A helical protein surface that mixes nonpolar patches with charges of both signs poses a double problem: a binder must cover the greasy parts while leaving each charge either a partner or access to water. Here that surface belongs to a ribbon-helix-helix domain-containing protein from Pseudomonadota, and the binder is a nanobody. All structures and changes in binding are computed, not measured.

Target: MISQRDVTAPTTDPVKEFAVVKRSVVVDGHKTSVSLEDAFWSSLKDIAARRGLSLSMQIAAIDQHRRTSNLSSAIRLFVLDYFRERAISTMFIGERVTAPKLTSAH

Starting nanobody: QVQLVETGGGLVQAGGSLRLSCATSGFSILLFSMGWYRQAPGKERELVASINLWDEANYADSVKGRFTISRDNAKNTISLEMNSLKPDDTAVYYCNIIRSFGSIEANWGQGTQVTVSS

Backbone model:
């Protein structure tokens, strides 16, 4: 019997891929926890590795500047920003040698 | 409090070199694309060099091949190495955050004056 779980032909189990997992991390010498889907956790590790940083250094930087009470949300936003910047860079970087105006502070 | 302090400017002869430094505090440069801007008298401030979260640098055509932007994550500083300076490079130079995701803007620092004499 042919399964109907793969309409778009995904290679992973969607329930496992989207599950939020609670993990202990150390931030500035103190244990805290983050609750992240595996995709965000894996991405954060990849980002730190590509930048030559330990995972705790990457997390500490995010925690230092977060504007929310939720470190997990701050991590998700950073991961999104990191990959959005790459996508924008690869598509349009040659056209943006002048200062982009994303907000006006006239 | 977010602060940006530019140093390293000065008076140099055409063909000379300078290295500008941007000391940042109150935020981590690990989280933002950063840029060097300049403003000559009577002109608008313009972006001359940027470095993104992937450490890819981009340059205005007028400085390409002569200027090099770099970041030092351990010191939380951004640098601009300027070689083969021309009188047209005379300006006040500023560093700042470049927008990526979200609307964040730091106040401009005092800047550092670069004067290139012929």
């Amino acid at each position: 019997m042919i399964s109907q779980r793969d309409v778009t032909a995904p290679t992973t189990d969607p329930v496992k891929e989207f599950a939020v997992v609670k993990r202990s991390v150390v931030v500035d010498g103190h244990k805290t926890s983050v609750s992240l889907e595996d995709a965000f956790w894996s991405s954060l590790k990849d980002i730190a590795a590509r930048r030559g940083l330990s995972l705790s250094m990457q997390i500490a930087a995010i925690d230092q500047h977060r504007r929310t009470s939720n470190l997990s949300s701050a991590i998700r936003l950073f991961v999104l920003d990191y990959f959005r910047e790459r996508a924008i860079s690869t598509m349009f970087i040659g056209e943006r040698v002048t200062a982009p105006k994303l907000t006006s502070a006239h | 409090q977010v602060q940006l302090v530019e140093t390293g400017g000065g008076l140099v002869q055409a063909g000379g070199s300078l290295r500008l430094s941007c000391a940042t505090s109150g935020f981590s440069i690990l989280l933002f694309s950063m840029g060097w801007y300049r403003q000559a008298p009577g002109k608008e401030r313009e972006l001359v060099a940027s470095i993104n979260l992937w450490d890819e640098a981009n340059y205005a055509d007028s400085v390409k091949g002569r200027f090099t932007i770099s970041r030092d994550n351990a010191k939380n500083t951004i640098s601009l190495e300027m070689n083969s300076l021309k009188p047209d490079d005379t300006a006040v130079y500023y560093c700042n955050i470049i927008r990526s995701f979200g609307s964040i803007e730091a106040n401009w620092g005092q800047g550092t004056q670069v004067t290139v004499s012929s």

Numbering is sequential along each chain, not by an antibody scheme. Initially, the binder's CDR1 loop lies against target A61, I62, H65 and F78, CDR2 meets target Y82, E85 and R86, and CDR3 reaches target L77, L80 and R84. Each design is built on the parent sequence, the best so far.

## Design 1: L30I/E56D/A106P

In the parent sequence, L30I/E56D/A106P seems inconsequential for predicted binding. Binder I30 keeps leucine's backbone hydrogen bond to target R51 and its contacts with target L53 and A61. The shorter D56 loses the salt bridge to target R86, and position 106 makes no lasting contact either way. The parent stays.

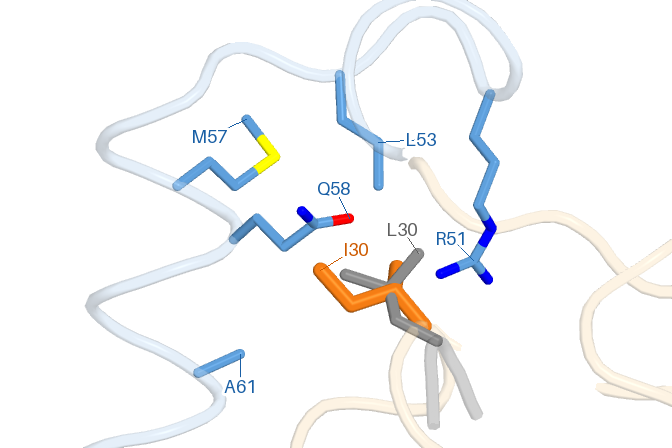
L30I beside target R51, L53 and A61, with the old side chain gray, the new one orange and target residues blue. In every panel, a dashed line is a polar contact in that particular model; some don't hold up in repeat predictions, and the text doesn't count them.

## Design 2: L53S/E56L/S103T

The L53S/E56L/S103T variant is predicted to bind less strongly than the parent and is dropped. Its placement is uncertain, so we reason from the old contacts. Serine probably cannot cover target Y82 and E85 as binder L53 does, and leucine at 56 cannot form a salt bridge with target R86.

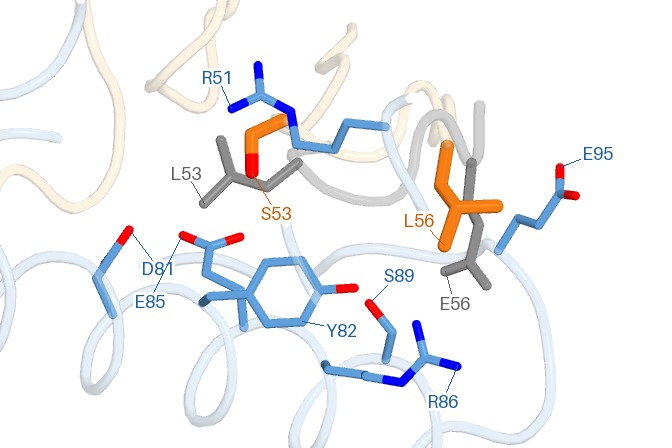
L53S and E56L near target Y82, E85 and R86.

## Design 3: W54F/Y59F/S100N

Modelling suggests that W54F/Y59F/S100N lowers affinity, so the parent stays. No reliable pose emerges. Binder W54 lies against target R50, Y82, F83 and R86 and hydrogen-bonds to the Y82 backbone. Phenylalanine is smaller and lacks the indole NH, a plausible cost, although the other replacements may contribute.

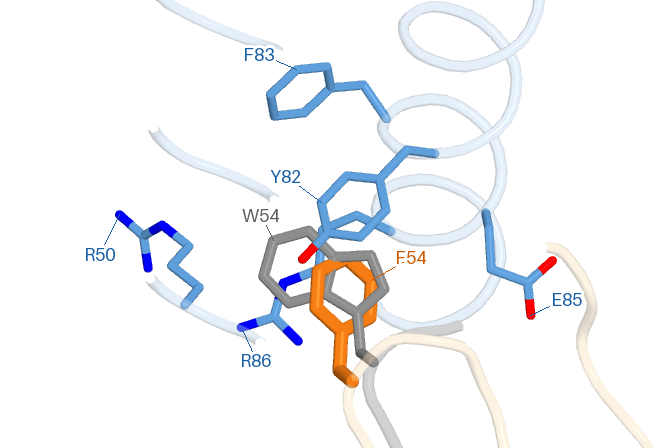
W54F among target R50, Y82, F83 and R86.

## Design 4: G26Y/L53T/E105D

Set against the parent, G26Y/L53T/E105D is a weaker predicted binder and is discarded. It cannot be placed with confidence. In the parent, G26 only grazes target H65 and E105 has no steady partner, so suspicion falls on binder L53, whose packing a short, polar threonine may not reproduce.

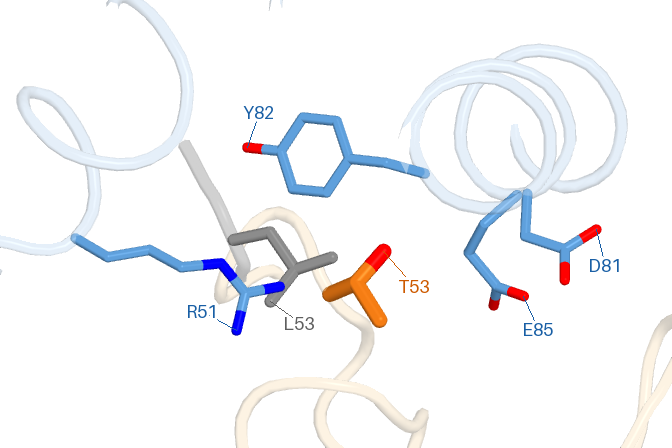
L53T near target D81, Y82 and E85.

## Design 5: F32N/L53F/F101L

For F32N/L53F/F101L, computed affinity is lower, and the parent stands. All three positions pack in the parent: F32 against target H65, L53 against target Y82 and E85, and F101 against target L77, L80 and R84. Their effects cannot be separated, and the new pose is unreliable.

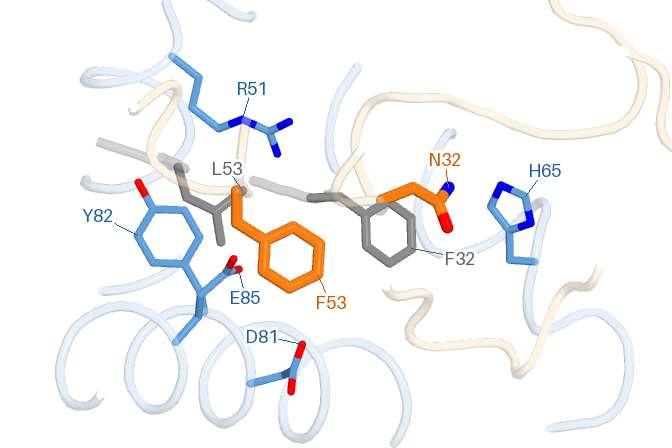
L53F and F32N with target H65, Y82 and E85.

## Design 6: L53Y/E56S/R99T

L53Y/E56S/R99T appears unfavorable to predicted binding and is not kept. Again the pose is uncertain. Serine gives up the salt bridge to target R86, and tyrosine may be too bulky for leucine's place beside target Y82.

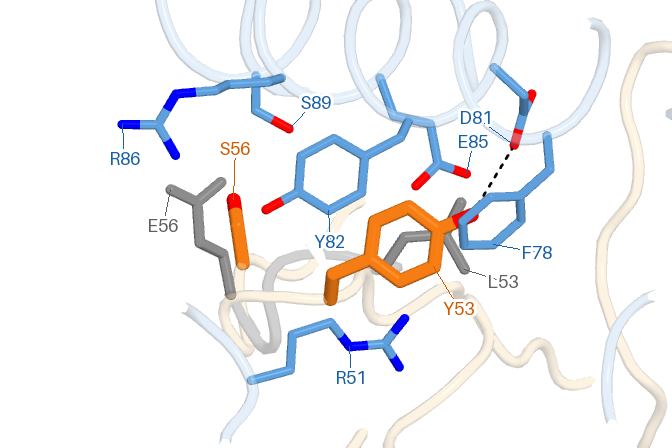
L53Y and E56S near target Y82, E85 and R86.

## Design 7: G102R

The G102R variant is predicted to bind far more strongly and becomes the parent sequence. Glycine makes no steady contact from this CDR3 position, whereas arginine lies along target L77 and forms a salt bridge with target D81. A long aliphatic stem with a positive tip seems well suited to a nonpolar patch beside an acid.

The binder also shifts. Among other changes, its R99 gains a salt bridge to target E85, its L53 loses a backbone hydrogen bond to that glutamate, and its F32 leaves target H65.

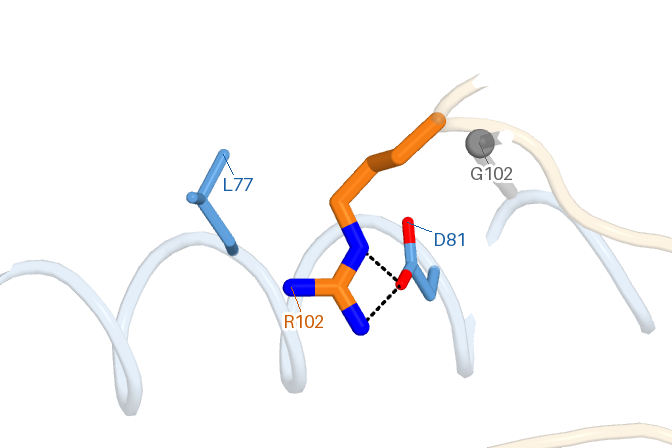
G102R with target L77 and D81.

## Design 8: D55E/I98T/R102I

D55E/I98T/R102I leaves modelled affinity lower than before, so it is dropped. In a shifted pose, binder I102 touches target H65 instead of L77 and D81, while binder E55 and T98 have no steady partners. Losing the salt bridge is the likeliest cause.

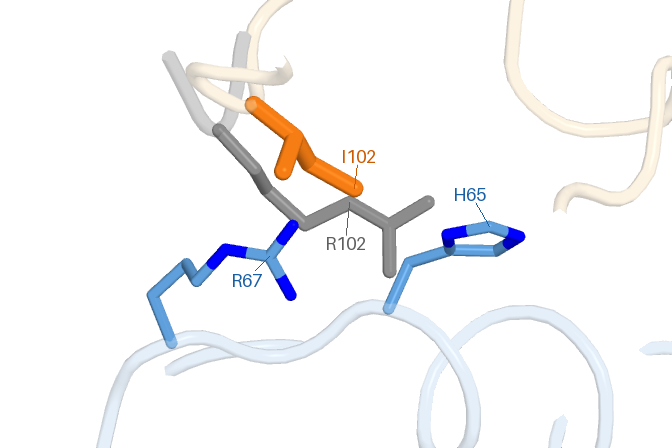
R102I near target H65 and R67, with the old binder laid onto the new pose.

## Design 9: F27W/L30E/L53F

Compared with the parent, F27W/L30E/L53F is a far weaker predicted binder and is rejected. No dependable pose is found. Glutamate would put a charge where binder L30 meets nonpolar target A61, and the larger side chains at 27 and 53 may add crowding.

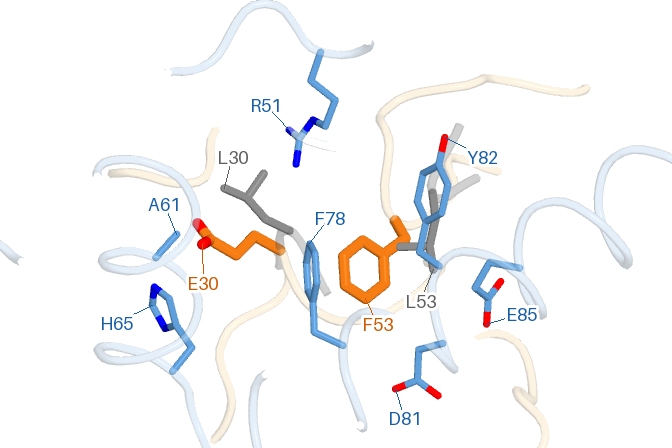
L53F and L30E with target R51, A61 and Y82.

## Design 10: Y59R

With Y59R, expected affinity is similar to that of the parent, which stays. Neither side chain holds a target contact from this CDR2 position. The pose shifts and binder W108 leaves target L102, apparently at little cost.

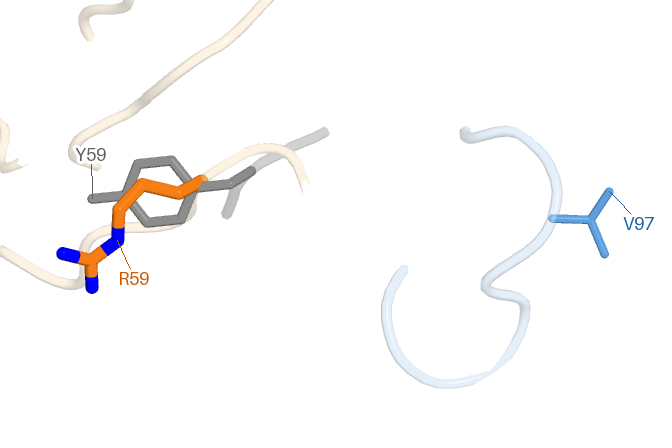
Y59R with target V97.

## Design 11: S28P

Placed in the parent, S28P seems unfavorable to computed binding and is not kept. Proline retains serine's contact with target A61 and adds target H65, but the pose moves, and binder F101 trades target E85 and I88 for L80. A stiffer CDR1 may gain local contacts at the expense of distant ones.

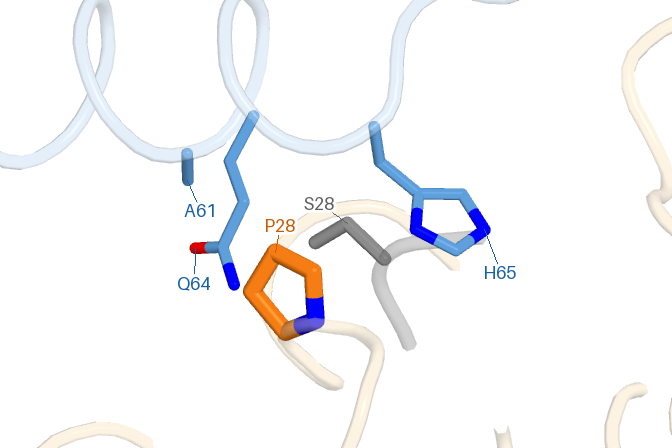
S28P beside target A61, Q64 and H65.

## Design 12: F27Y/F32L/Y59R

The F27Y/F32L/Y59R variant is expected to bind more strongly, and all three replacements enter the parent sequence. Binder Y27 rests against target H65, which phenylalanine only brushes, while positions 32 and 59 still lack steady contacts. In the shifted pose, target R51 gains a salt bridge with binder D55 and a backbone hydrogen bond with binder L53. Since Y59R alone is neutral, the CDR1 replacements probably matter, though neither is isolated.

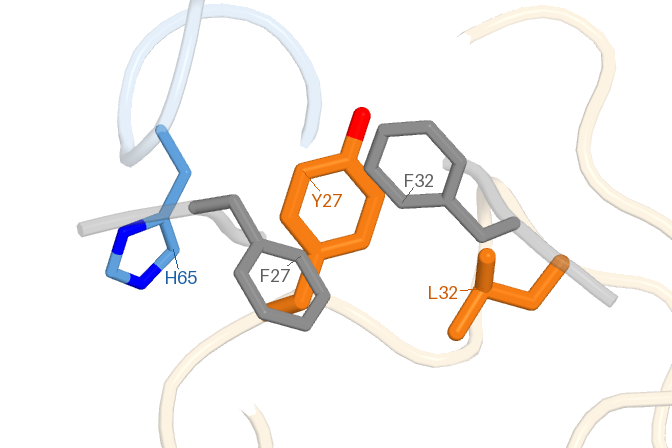
F27Y and F32L with target H65.

## Design 13: N52R/S100R/S103T

The prediction is that N52R/S100R/S103T leaves affinity far lower, so the parent stays. Binder N52 packs against target E85, but both new arginines merely skim it, and position 103 remains unengaged. Binder W54 loses its contact with target R50 and its hydrogen bond to target Y82. Accommodating two long side chains may dislodge CDR2.

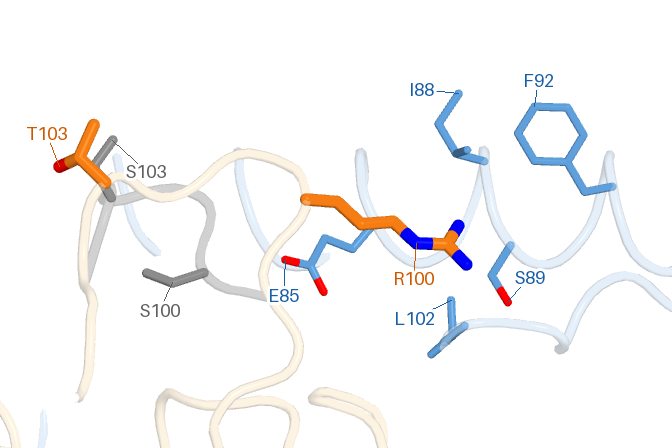
S100R and S103T near target E85, I88 and F92, with the old binder laid onto the new pose.

## Design 14: L31F/L53F/R102F

Beside the parent, L31F/L53F/R102F is a far weaker binder in the model and is discarded. It has no trustworthy pose. Phenylalanine at 102 cannot keep the salt bridge to target D81, and rigid rings may fit poorly where binder L31 meets target I62 and F78, and where binder L53 meets target Y82.

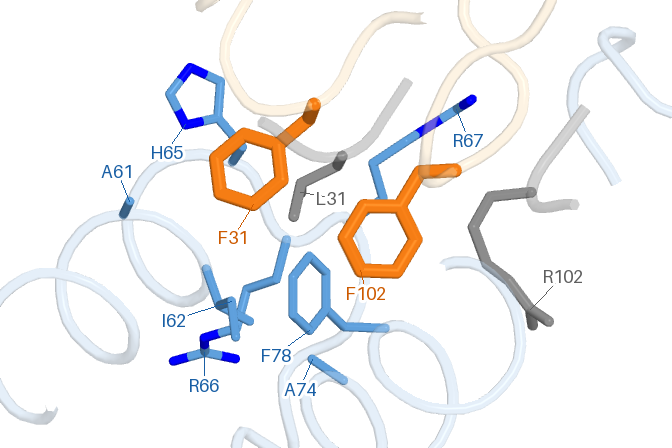
R102F and L31F with target I62, R67 and F78.

## Design 15: I98H

For I98H, predicted affinity is about the same, and the parent is retained. Binder I98 grazes target L102, whereas histidine, in a shifted pose, lies against target P100. This contact near the target's C terminus seems to add little.

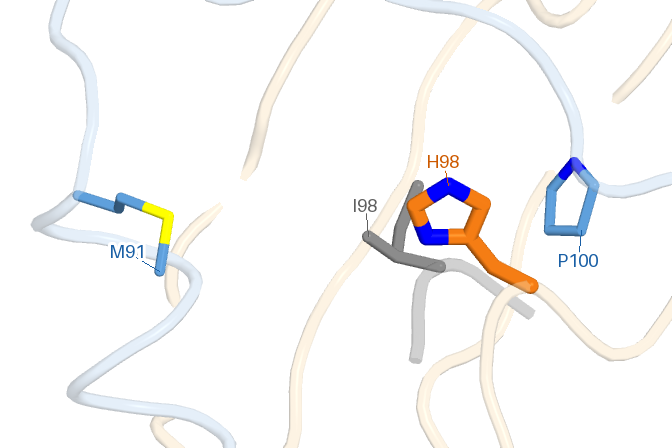
I98H with target M91 and P100.

## Design 16: S28A/I98L/I104V

S28A/I98L/I104V appears favorable to predicted binding and becomes the parent sequence. Position 28 exchanges packing against target A61 for a backbone hydrogen bond to target H65. As the pose adjusts, binder L30 reaches target M57, and binder L31 adds target A61 and H65. Binder L98 and V104 make little or no contact, so closer seating of CDR1 is a plausible explanation, though no single replacement can be credited.

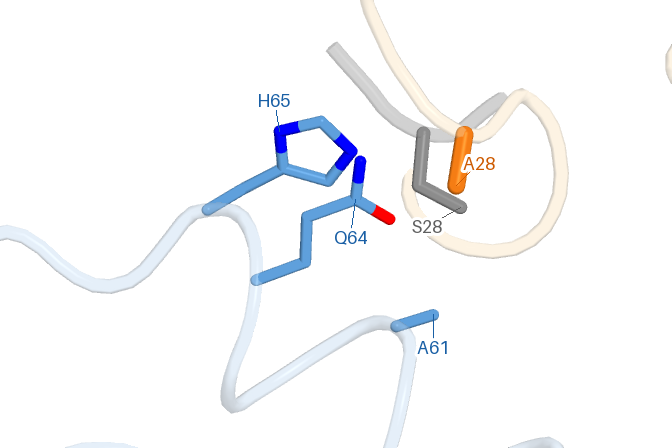
S28A beside target A61, Q64 and H65.

## Design 17: Y27F/A28S/L30F

Modelling puts the affinity of Y27F/A28S/L30F far below the parent's, and it is dropped. Binder positions 27 and 28 now only brush target H65, and binder L31 loses it. F30 keeps the backbone hydrogen bond to target R51 but leaves target L53 and M57. Together the replacements seem to loosen CDR1.

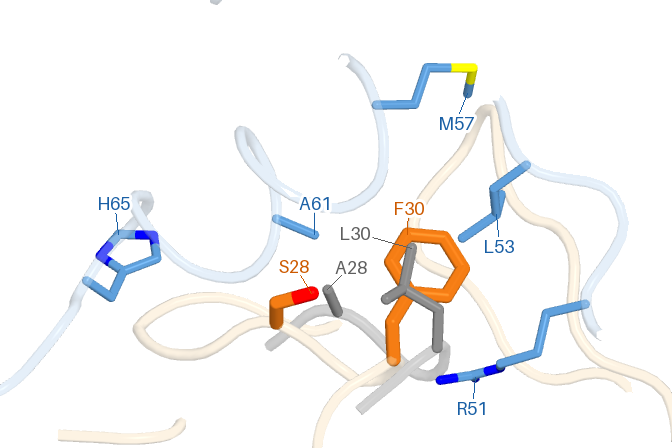
L30F and A28S with target R51, L53, M57 and H65.

## Design 18: S33Y

Set against the parent, S33Y is a far weaker predicted binder and is not kept. Serine's hydrogen bond to target E85 gives way to packing against it. The binder shifts: its Y27 leaves target H65 for D28, M57 and A60, and its L53 loses the backbone hydrogen bond to target R51. Tyrosine also has a hydroxyl, but probably holds it too far out.

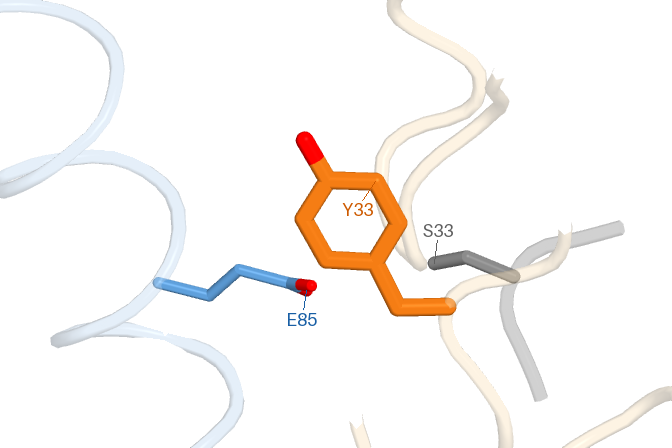
S33Y with target E85.

## What the predictions favor

The best overall is design 16, carrying F27Y/S28A/F32L/Y59R/I98L/G102R/I104V. It is predicted to bind far more strongly than the start, with a confidently modelled interface.

Final nanobody: QVQLVETGGGLVQAGGSLRLSCATSGYAILLLSMGWYRQAPGKERELVASINLWDEANRADSVKGRFTISRDNAKNTISLEMNSLKPDDTAVYYCNILRSFRSVEANWGQGTQVTVSS

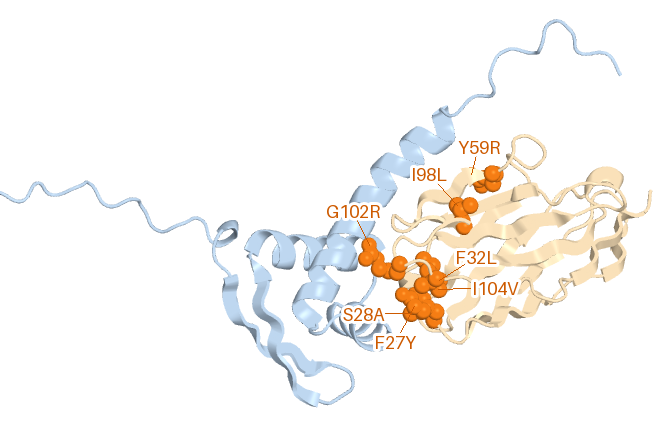
The final complex, with the target pale blue, the binder pale orange and side chains that differ from the start as orange spheres.

The predictions favor a binder that pairs the target's charges. The clearest case is arginine at 102, facing target D81. Binder R99 and a small hydroxyl at 33 serve target E85, while binder acids D55 and E56 meet target R51 and R86, although the latter bridge appears dispensable in one design.

For packing, they favor leucine-sized aliphatic side chains at binder 30 and 31 over target M57, A61, I62 and F78, with tyrosine at 27 and alanine at 28 beside target H65. Binder L53, W54 and F101 cover the target helix from D81 to I88. Most of these preferences are inferred from combined replacements.

The predictions argue against proline at binder 28 and tyrosine at 33, each unfavorable alone. Less directly, they discourage an acid or ring at 30, arginines together at 52 and 100, a nonpolar residue at 102, and either small polar or aromatic substitutes for the leucine at 53.